Engineer: The target is the divalent-cation tolerance protein CutA: MMKIALTNLPPEDGERIARLLVEEHLVACVNLYPIKSFYFWQGELQFDSEVTLMMKVSTAGVARLKNRILELHPYELPEFLVLDVDNEASLREYIDFVQAETHL

The starting design is a 94-residue minibinder: GSEEEIRAKIAALEAEKAPIQATVDRLSDQIRYWDELLEEKKEELRAAGNDSPEIKKIIAEIEEELAPLEAEIAVADNAADALIFKIKRLRALL

Modelled complex:
Amino acid sequence: MMKIALTNLPPEDGERIARLLVEEHLVACVNLYPIKSFYFWQGELQFDSEVTLMMKVSTAGVARLKNRILELHPYELPEFLVLDVDNEASLREYIDFVQAETHL
Amino acid sequence: GSEEEIRAKIAALEAEKAPIQATVDRLSDQIRYWDELLEEKKEELRAAGNDSPEIKKIIAEIEEELAPLEAEIAVADNAADALIFKIKRLRALL
Repeated sequence: MMKIALTNLPPEDGERIARLLVEEHLVACVNLYPIKSFYFWQGELQFDSEVTLMMKVSTAGVARLKNRILELHPYELPEFLVLDVDNEASLREYIDFVQAETHL
Repeated sequence: GSEEEIRAKIAALEAEKAPIQATVDRLSDQIRYWDELLEEKKEELRAAGNDSPEIKKIIAEIEEELAPLEAEIAVADNAADALIFKIKRLRALL
């Protein structure tokens, strides 16, 4: 089975961290999306440029991935969200690819 | 100096984290085994028209094996996270 994991990074860190995650076989694939973010910080509205990493990972590999993201991430409290994948509706061959690439 | 003391604390926390990380890795491998078996049995159930009490019982037994592993890895993972945050805060002082 697989999951999708999301984190947001400063734009300058996106490619470096994505490359490391794939090279270390913690994810099968990372998509990078340039984004704009609004949020409140200390009562003030912020507007930032970031990059979202969308990570394809086996269910069994999520814990390893989270630990590594926490180590690599420049924020003290990084965003790390895990989304379920509908395995029955999704392409089985792709799910198998993700499981095969995230087994180390 | 102060830098040498910080590096020594980081080294001690890394040493504390290592066996916890090994536990996370071991539990991840066990969960992978049961997840793969679960998927195999779910495909067998679908091939039987979702109408096999015998296969449904096997699926339930596999889910019973997974539940304690998932609970255990959450504990180990949280302990590893706490150490990672401590290390990150110390590295920021260098």

Where do they meet?

Analyst: Two binder helices lie against a mostly helical site, including target residues Thr59 to Glu71, Arg92 to Gln99, and nearby loop residues such as Met1. The structures and binding outcomes here are all predictions, with no measurements behind them.

Engineer: Is the binder mutation Asp77→Trp predicted to be harmful or helpful?

Analyst: Very harmful, apparently. On helix 2, Asp77 touches target Ala63, forms a salt bridge with Lys66 and hydrogen-bonds to Asn67. The variant cannot be placed reliably, perhaps because tryptophan is too bulky here. The starting design remains the current lead.

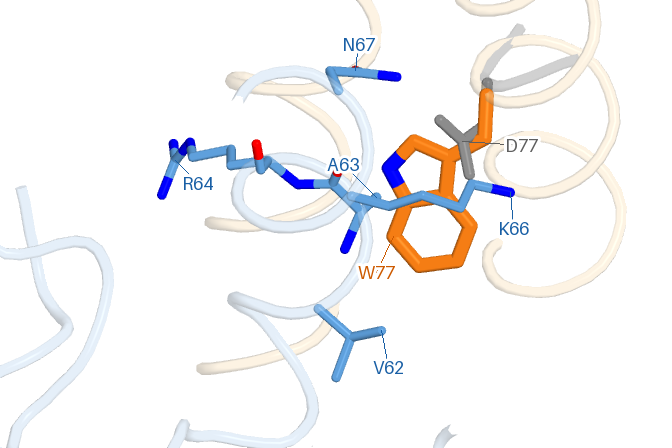
Asp77→Trp laid onto the earlier pose near target Ala63, Lys66 and Asn67, with the old side chain gray, the new orange and target residues blue. Here and below, any dashes link polar atoms that lie close in one sampled model; the text goes by what most predictions agree on, which may be fewer bonds.

Engineer: Is the Glu39→Met variant a weaker or stronger predicted partner for CutA?

Analyst: Much stronger, it appears, and it becomes the current lead. Glu39, on helix 1, rests only against target Met1, while methionine also reaches Arg92, Ile95 and Gln99. An uncharged, flexible chain probably suits the nonpolar parts of those residues. Binder Asp35 also gains hydrogen bonds to target Gln99 and the Met1 backbone.

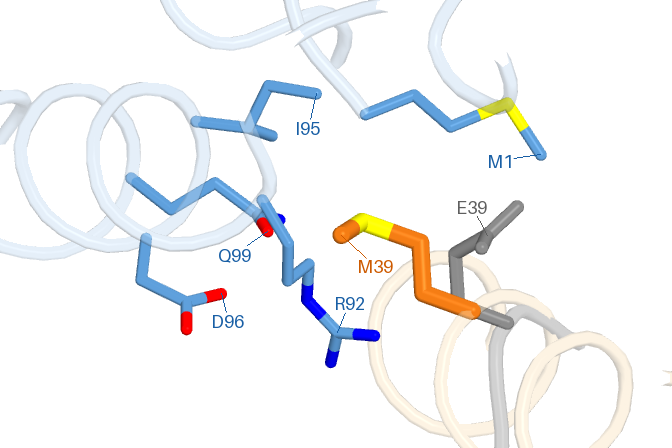
Glu39→Met beside target Met1, Arg92, Ile95 and Gln99.

Engineer: Tighter or looser predicted binding after Glu36→Arg?

Analyst: Neither, really, so Glu36 stays. This helix 1 glutamate only grazes target Gln99, and arginine finds no lasting partner in this variant.

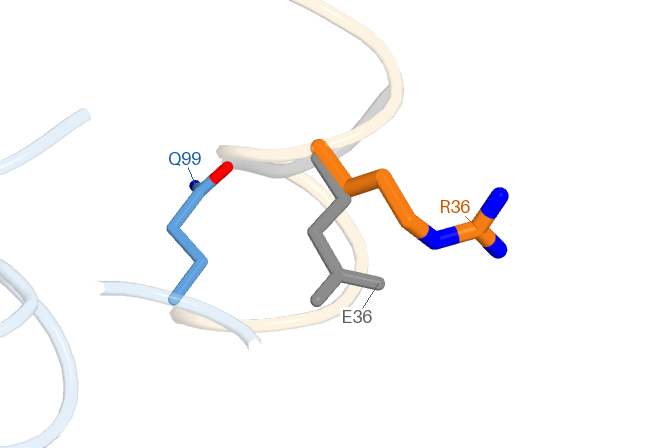
Glu36→Arg near target Gln99.

Engineer: Weaker or stronger in the model: the binder with Gln21→Arg?

Analyst: Neither. Gln21, on helix 1, brushes target Arg64 and Asn67. Arginine forms a salt bridge with target Glu71, and binder Arg32 gains a hydrogen bond to the target's Gln99 backbone. These additions may only repay the cost of shedding water. The mutation is not kept.

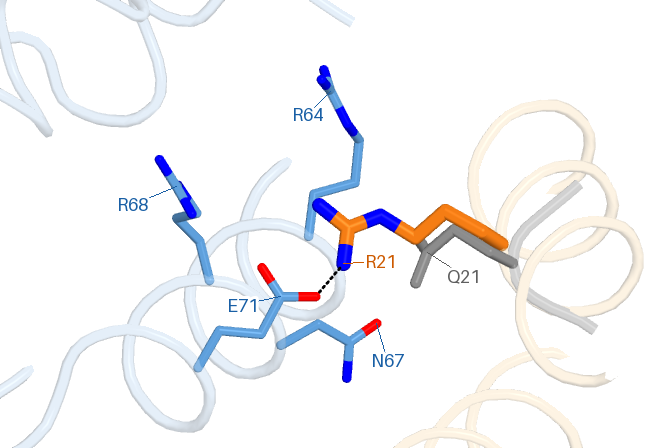
Gln21→Arg with target Arg64, Asn67 and Glu71.

Engineer: In the computational model, does Asp35→Arg tighten or loosen the complex?

Analyst: It loosens it greatly. Asp35, on helix 1, nestles against target Met1 and hydrogen-bonds to its backbone and to Gln99. With arginine, no dependable arrangement emerges. A long, positive hydrogen-bond donor is probably a poor substitute for a short acceptor.

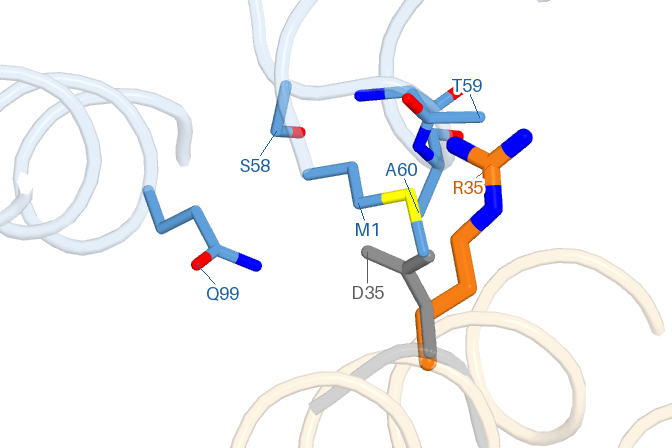
Asp35→Arg laid onto the earlier pose, near target Met1, Thr59 and Gln99.

Engineer: Is Val24→Ala + Arg46→Met + Asp81→Glu + Ile84→Val expected to bind more tightly than the current lead?

Analyst: No, far less tightly. On helix 1, alanine loses valine's light contact with target Ala63, Arg64 and Asn67, while position 46 still skims Glu88. On helix 2, Glu81 keeps the salt bridge to target Lys66 but loses the Asn67 hydrogen bond, and Val84 retains isoleucine's partners. Binder Phe85 also leaves target Pro78. No single mutation can be blamed.

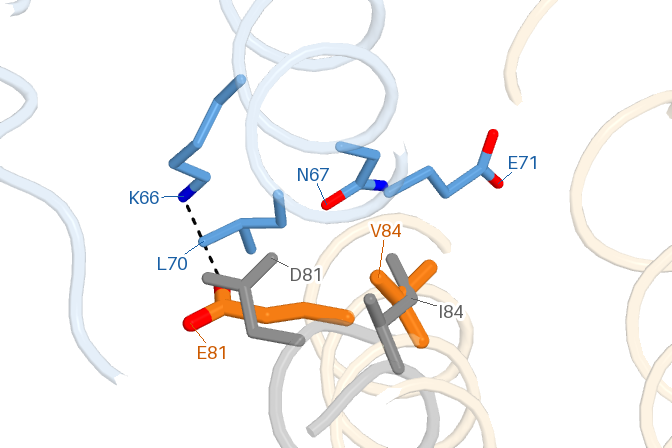
Ile84→Val and Asp81→Glu with target Lys66, Asn67, Leu70 and Glu71.

Engineer: Is Asp77→Ser harmful or helpful in the prediction?

Analyst: Helpful, apparently, and this is now the current lead. Serine gives up contact with target Ala63 and trades the Lys66 salt bridge for a hydrogen bond, while both its side chain and backbone bond to Asn67. Binder Val24, Arg32 and Asn78 gain contacts with target Ala63, Gln99 and Lys66, respectively. A smaller polar residue may let the helices settle more snugly.

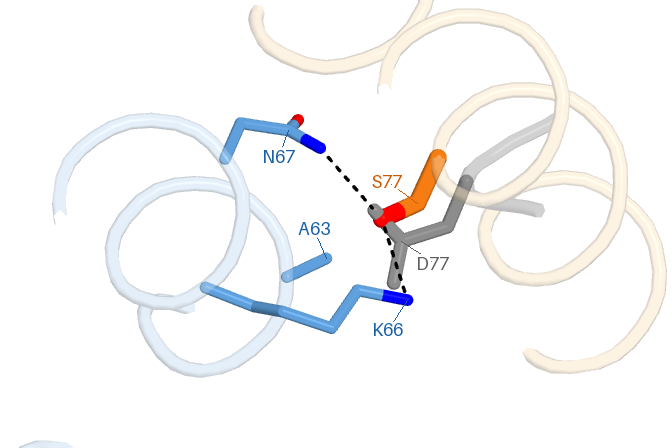
Asp77→Ser facing target Ala63, Lys66 and Asn67.

Engineer: Does Glu43→Asp make a weaker or stronger modelled partner?

Analyst: Apparently neither. Both acids reach from helix 1 to form a salt bridge with target Arg92, so the shorter chain seems sufficient. Glu43 stays.

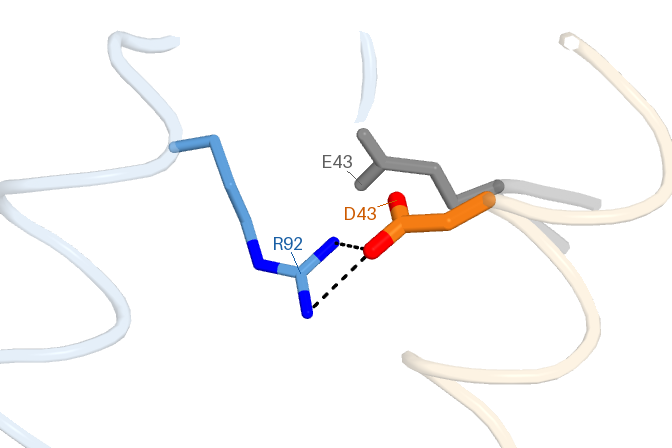
Glu43→Asp beside target Arg92.

Engineer: Tighter or looser computed binding after Ser77→Pro?

Analyst: Much looser. Serine's hydrogen bonds to target Lys66 and Asn67 give way to faint contact. Binder Asp81 loses its bond to target Asn67, and binder Phe85 slips off target Leu70. Proline lacks both a hydroxyl and a backbone amide hydrogen, and may distort helix 2.

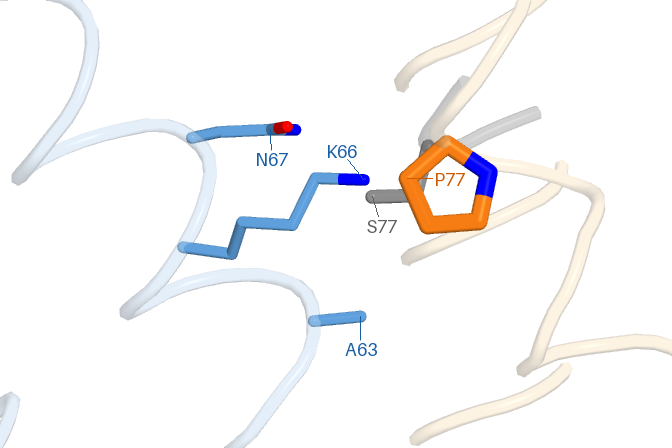
Ser77→Pro near target Ala63, Lys66 and Asn67.

Engineer: Weaker or stronger, as predicted: the binder with Ser28→Asp + Asp29→Leu + Glu40→Asp + Phe85→Leu?

Analyst: Far weaker. On helix 1, Asp28 and Asp40 gain salt bridges to target Arg64 and Arg92, respectively, but serine's hydrogen bond to the Ala60 backbone goes. Binder Leu29 has no stable partner, and Leu85, on helix 2, only brushes target Leu70 and Pro78, where the ring rests in the current lead. Binder Asp35 also loses target Met1. The losses seem to outweigh the new bridges, though the mutations' effects cannot be separated.

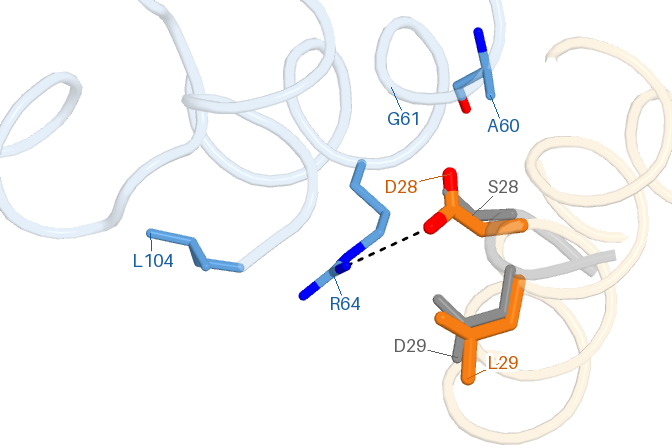
Ser28→Asp and Asp29→Leu with target Ala60, Arg64 and Leu104.

Engineer: In the model, does Met39→Leu tighten or loosen the complex?

Analyst: Neither; the modelled strength is about unchanged. Leucine holds target Met1 and Arg92 but misses Ile95, and binder Asp35 loses its bond to target Gln99. Hydrophobic character may matter more here than exact shape. Met39 stays in the binder.

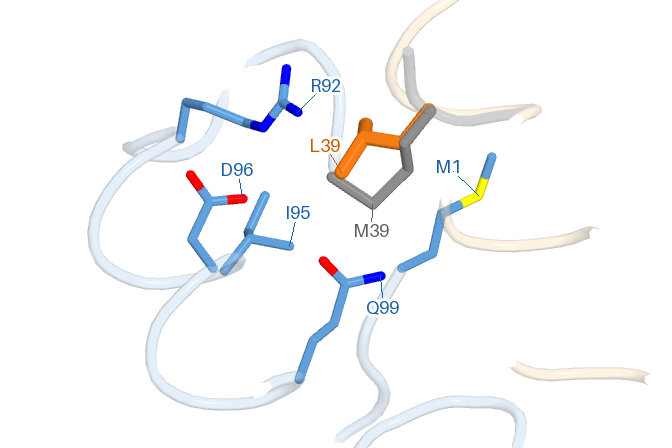
Met39→Leu beside target Met1, Arg92 and Ile95.

Engineer: Is Ser28→Ala + Leu38→Tyr + Glu43→Gln + Lys88→Leu predicted to bind more tightly than the current lead?

Analyst: No, much less tightly. Lys88, on helix 2, hydrogen-bonds to the target backbone at Leu70 and His73, which leucine's side chain cannot do. Alanine likewise forfeits the bond to target Ala60. On helix 1, Tyr38 makes fuller contact with target Met1, and Gln43 replaces the salt bridge to target Arg92 with a hydrogen bond. The lost backbone bonds are plausible causes, but none is isolated.

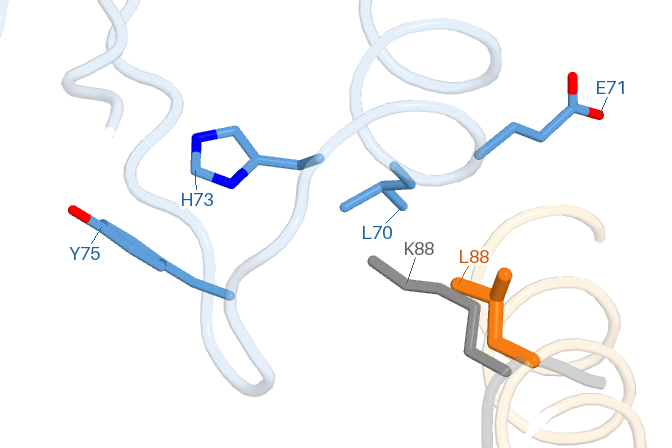
Lys88→Leu with target Leu70, Glu71, His73 and Tyr75.

Engineer: Is Asp29→Phe harmful or helpful to predicted binding?

Analyst: Neither, apparently, so it is not kept. Either residue merely skims target Leu104 from helix 1, probably leaving the ring little to bury. Nearby, some packing is gained while hydrogen bonds to target Gln99 are lost.

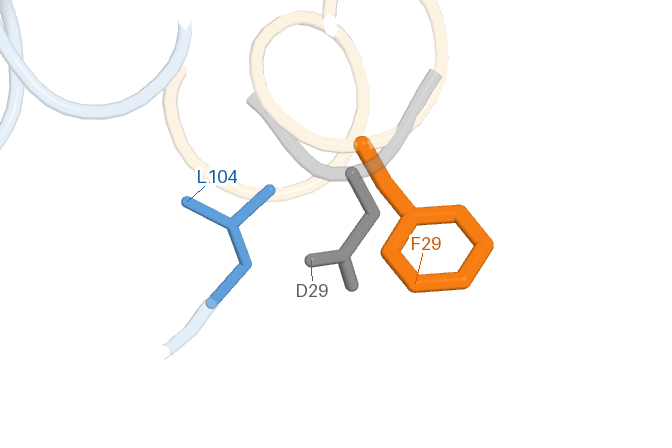
Asp29→Phe near target Leu104.

Engineer: Is Asp35→Asn + Ile73→Leu + Ser77→Val + Phe85→Leu a weaker or stronger computed partner?

Analyst: Much weaker, it appears. The binder shifts, and its Asn35 lacks the bonds to target Met1 and Gln99. On helix 2, Leu73 leaves target Ala63, Val77 offers packing in place of hydrogen bonds, and Leu85 hardly reaches target Leu70. With both helices disturbed, the cause cannot be narrowed to one mutation.

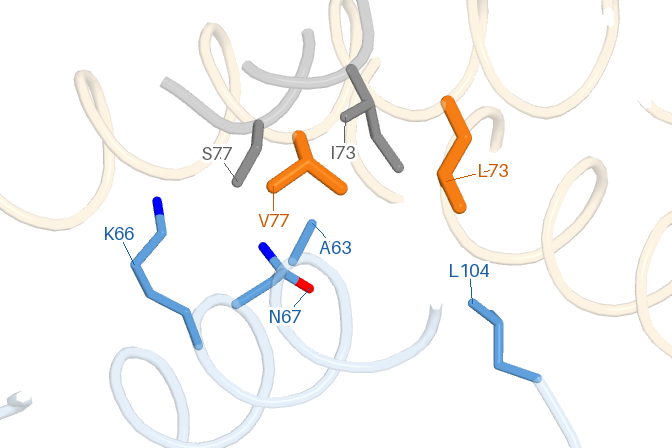
Ser77→Val and Ile73→Leu with target Ala63, Lys66, Asn67 and Leu104.

Engineer: Tighter or looser modelled binding after Asp35→Glu + Met39→Glu + Lys57→Glu + Asp81→Gln?

Analyst: Far looser. Binder Glu35 touches target Thr59 instead of bonding to Met1 and Gln99, and binder Glu39 loses methionine's packing. On helix 2, Gln81 hydrogen-bonds to target Lys66 but lacks the salt bridge and the Asn67 bond, while position 57 has no stable contact either way. Undoing the helpful mutation at 39 probably contributes.

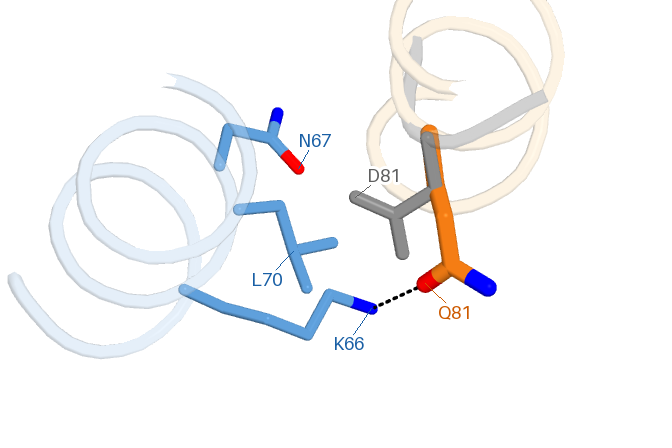
Asp81→Gln facing target Lys66, Asn67 and Leu70.

Engineer: Weaker or stronger by prediction: the binder with Val24→Tyr + Glu36→Ala + Ile73→Leu + Ile84→His?

Analyst: Much weaker. In the current lead, Val24 and Ile73 both meet target Ala63, Glu36 grazes target Gln99, and Ile84 lies against target Asn67, Leu70 and Glu71. The variant has no trustworthy placement, so crowding by tyrosine is only a guess.

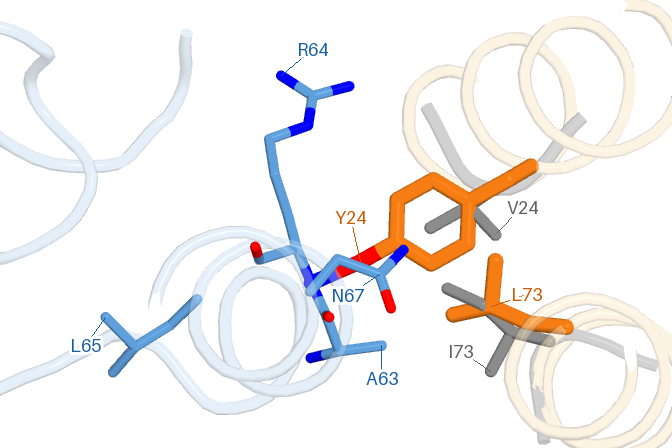
Val24→Tyr and Ile73→Leu near target Ala63, Arg64 and Asn67.

Engineer: Does Ile31→Leu tighten or loosen the modelled complex?

Analyst: Neither, and Ile31 stays. From helix 1, leucine keeps target Ala60 and adds Thr59, while contacts with target Gln99 and Ala63 are lost elsewhere. Either similarly sized hydrophobic residue seems to fit.

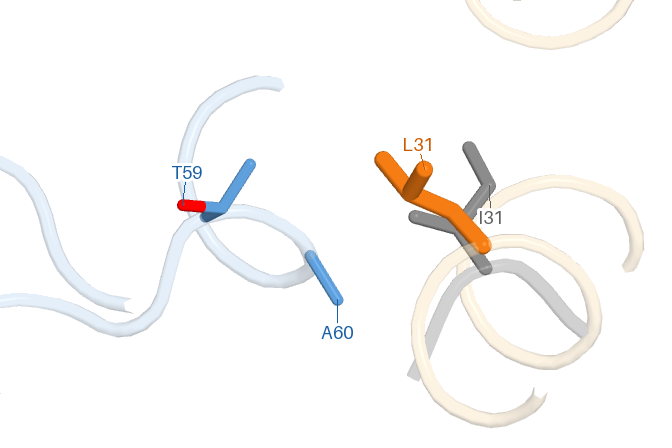
Ile31→Leu beside target Thr59 and Ala60.

Engineer: Is Asp35→Glu alone expected to bind more tightly than the current lead?

Analyst: No, less tightly. Glutamate touches target Met1 and Thr59 but loses the hydrogen bonds to the Met1 backbone and Gln99. The charge is the same, so the extra carbon probably misplaces the carboxylate.

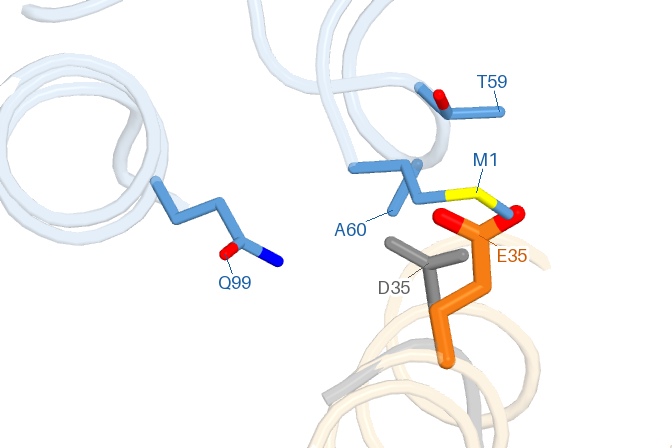
Asp35→Glu with target Met1, Thr59 and Gln99.

Engineer: Is Arg32→Tyr + Glu36→Arg + Arg46→Lys + Glu70→Phe predicted to be harmful or helpful?

Analyst: Helpful, apparently, and it becomes the current lead. On helix 1, Tyr32 exchanges hydrogen bonds to the target backbone at Gln99 and Thr102 for packing against Gln99 and His103. Binder Arg36 forms a salt bridge with target Asp96 and a hydrogen bond to Gln99, despite the like charge of nearby Arg92. Binder Lys46 turns a glancing contact with target Glu88 into a salt bridge. On helix 2, Phe70 reaches target Thr59, where glutamate has no partner. Target Arg64 loses its bridge to binder Asp25 but engages binder Val24 and Ser28. Glu36→Arg alone is neutral in an earlier background, so its new contacts may depend on its neighbors, and the credit belongs to the set.

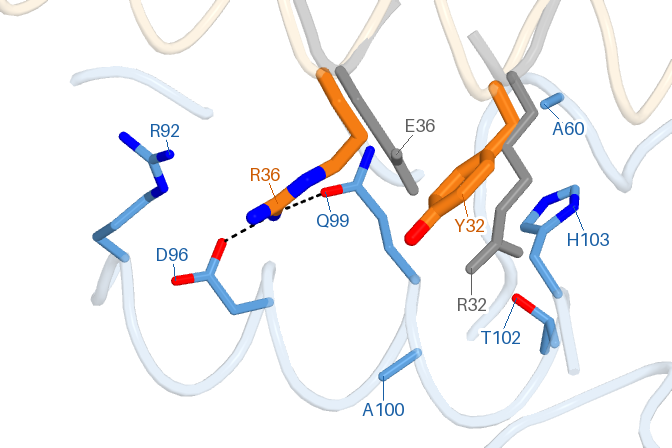
Arg32→Tyr and Glu36→Arg with target Arg92, Asp96, Gln99 and His103.

Engineer: Which variant ranks highest overall?

Analyst: That one, with predicted binding far better than the start. It carries Arg32→Tyr + Glu36→Arg + Glu39→Met + Arg46→Lys + Glu70→Phe + Asp77→Ser, and its sequence is: GSEEEIRAKIAALEAEKAPIQATVDRLSDQIYYWDRLLMEKKEELKAAGNDSPEIKKIIAEIEEELAPLFAEIAVASNAADALIFKIKRLRALL

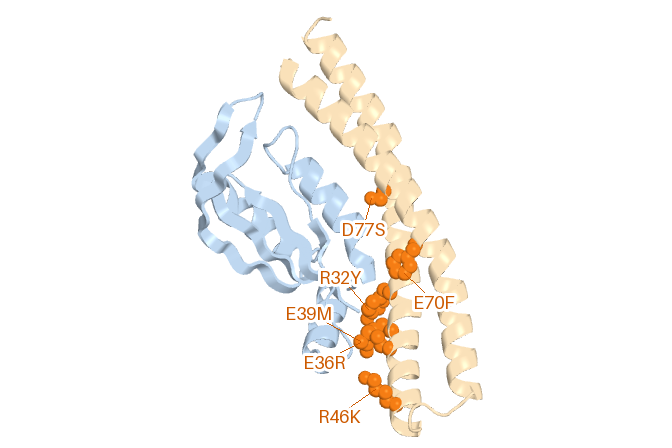
The whole final complex, with the target pale blue, the binder pale orange and side chains that differ from the start as orange spheres.

Engineer: What does CutA want from a binder?

Analyst: The predictions most clearly favor three binder features: methionine or leucine at 39 against target Met1 and Arg92, aspartate at 35 for the target's Met1 backbone, and a small, polar serine at 77 for target Lys66 and Asn67.

Evidence from combined mutations is less direct. It supports keeping binder Ser28 and Lys88 bonded to the target backbone, Asp81 paired with target Lys66, and hydrophobic residues at 24, 73, 84 and 85. Aromatics at 32 and 70 with positive residues at 36 and 46 are favored as a group. Binder positions 21, 29, 31 and 43 tolerate the single mutations tried.

The predictions argue against tryptophan or proline at 77, a longer or positive side chain at 35, and glutamate at 39. They also show that an added salt bridge need not improve modelled binding, especially when existing hydrogen bonds and packing are lost along the way.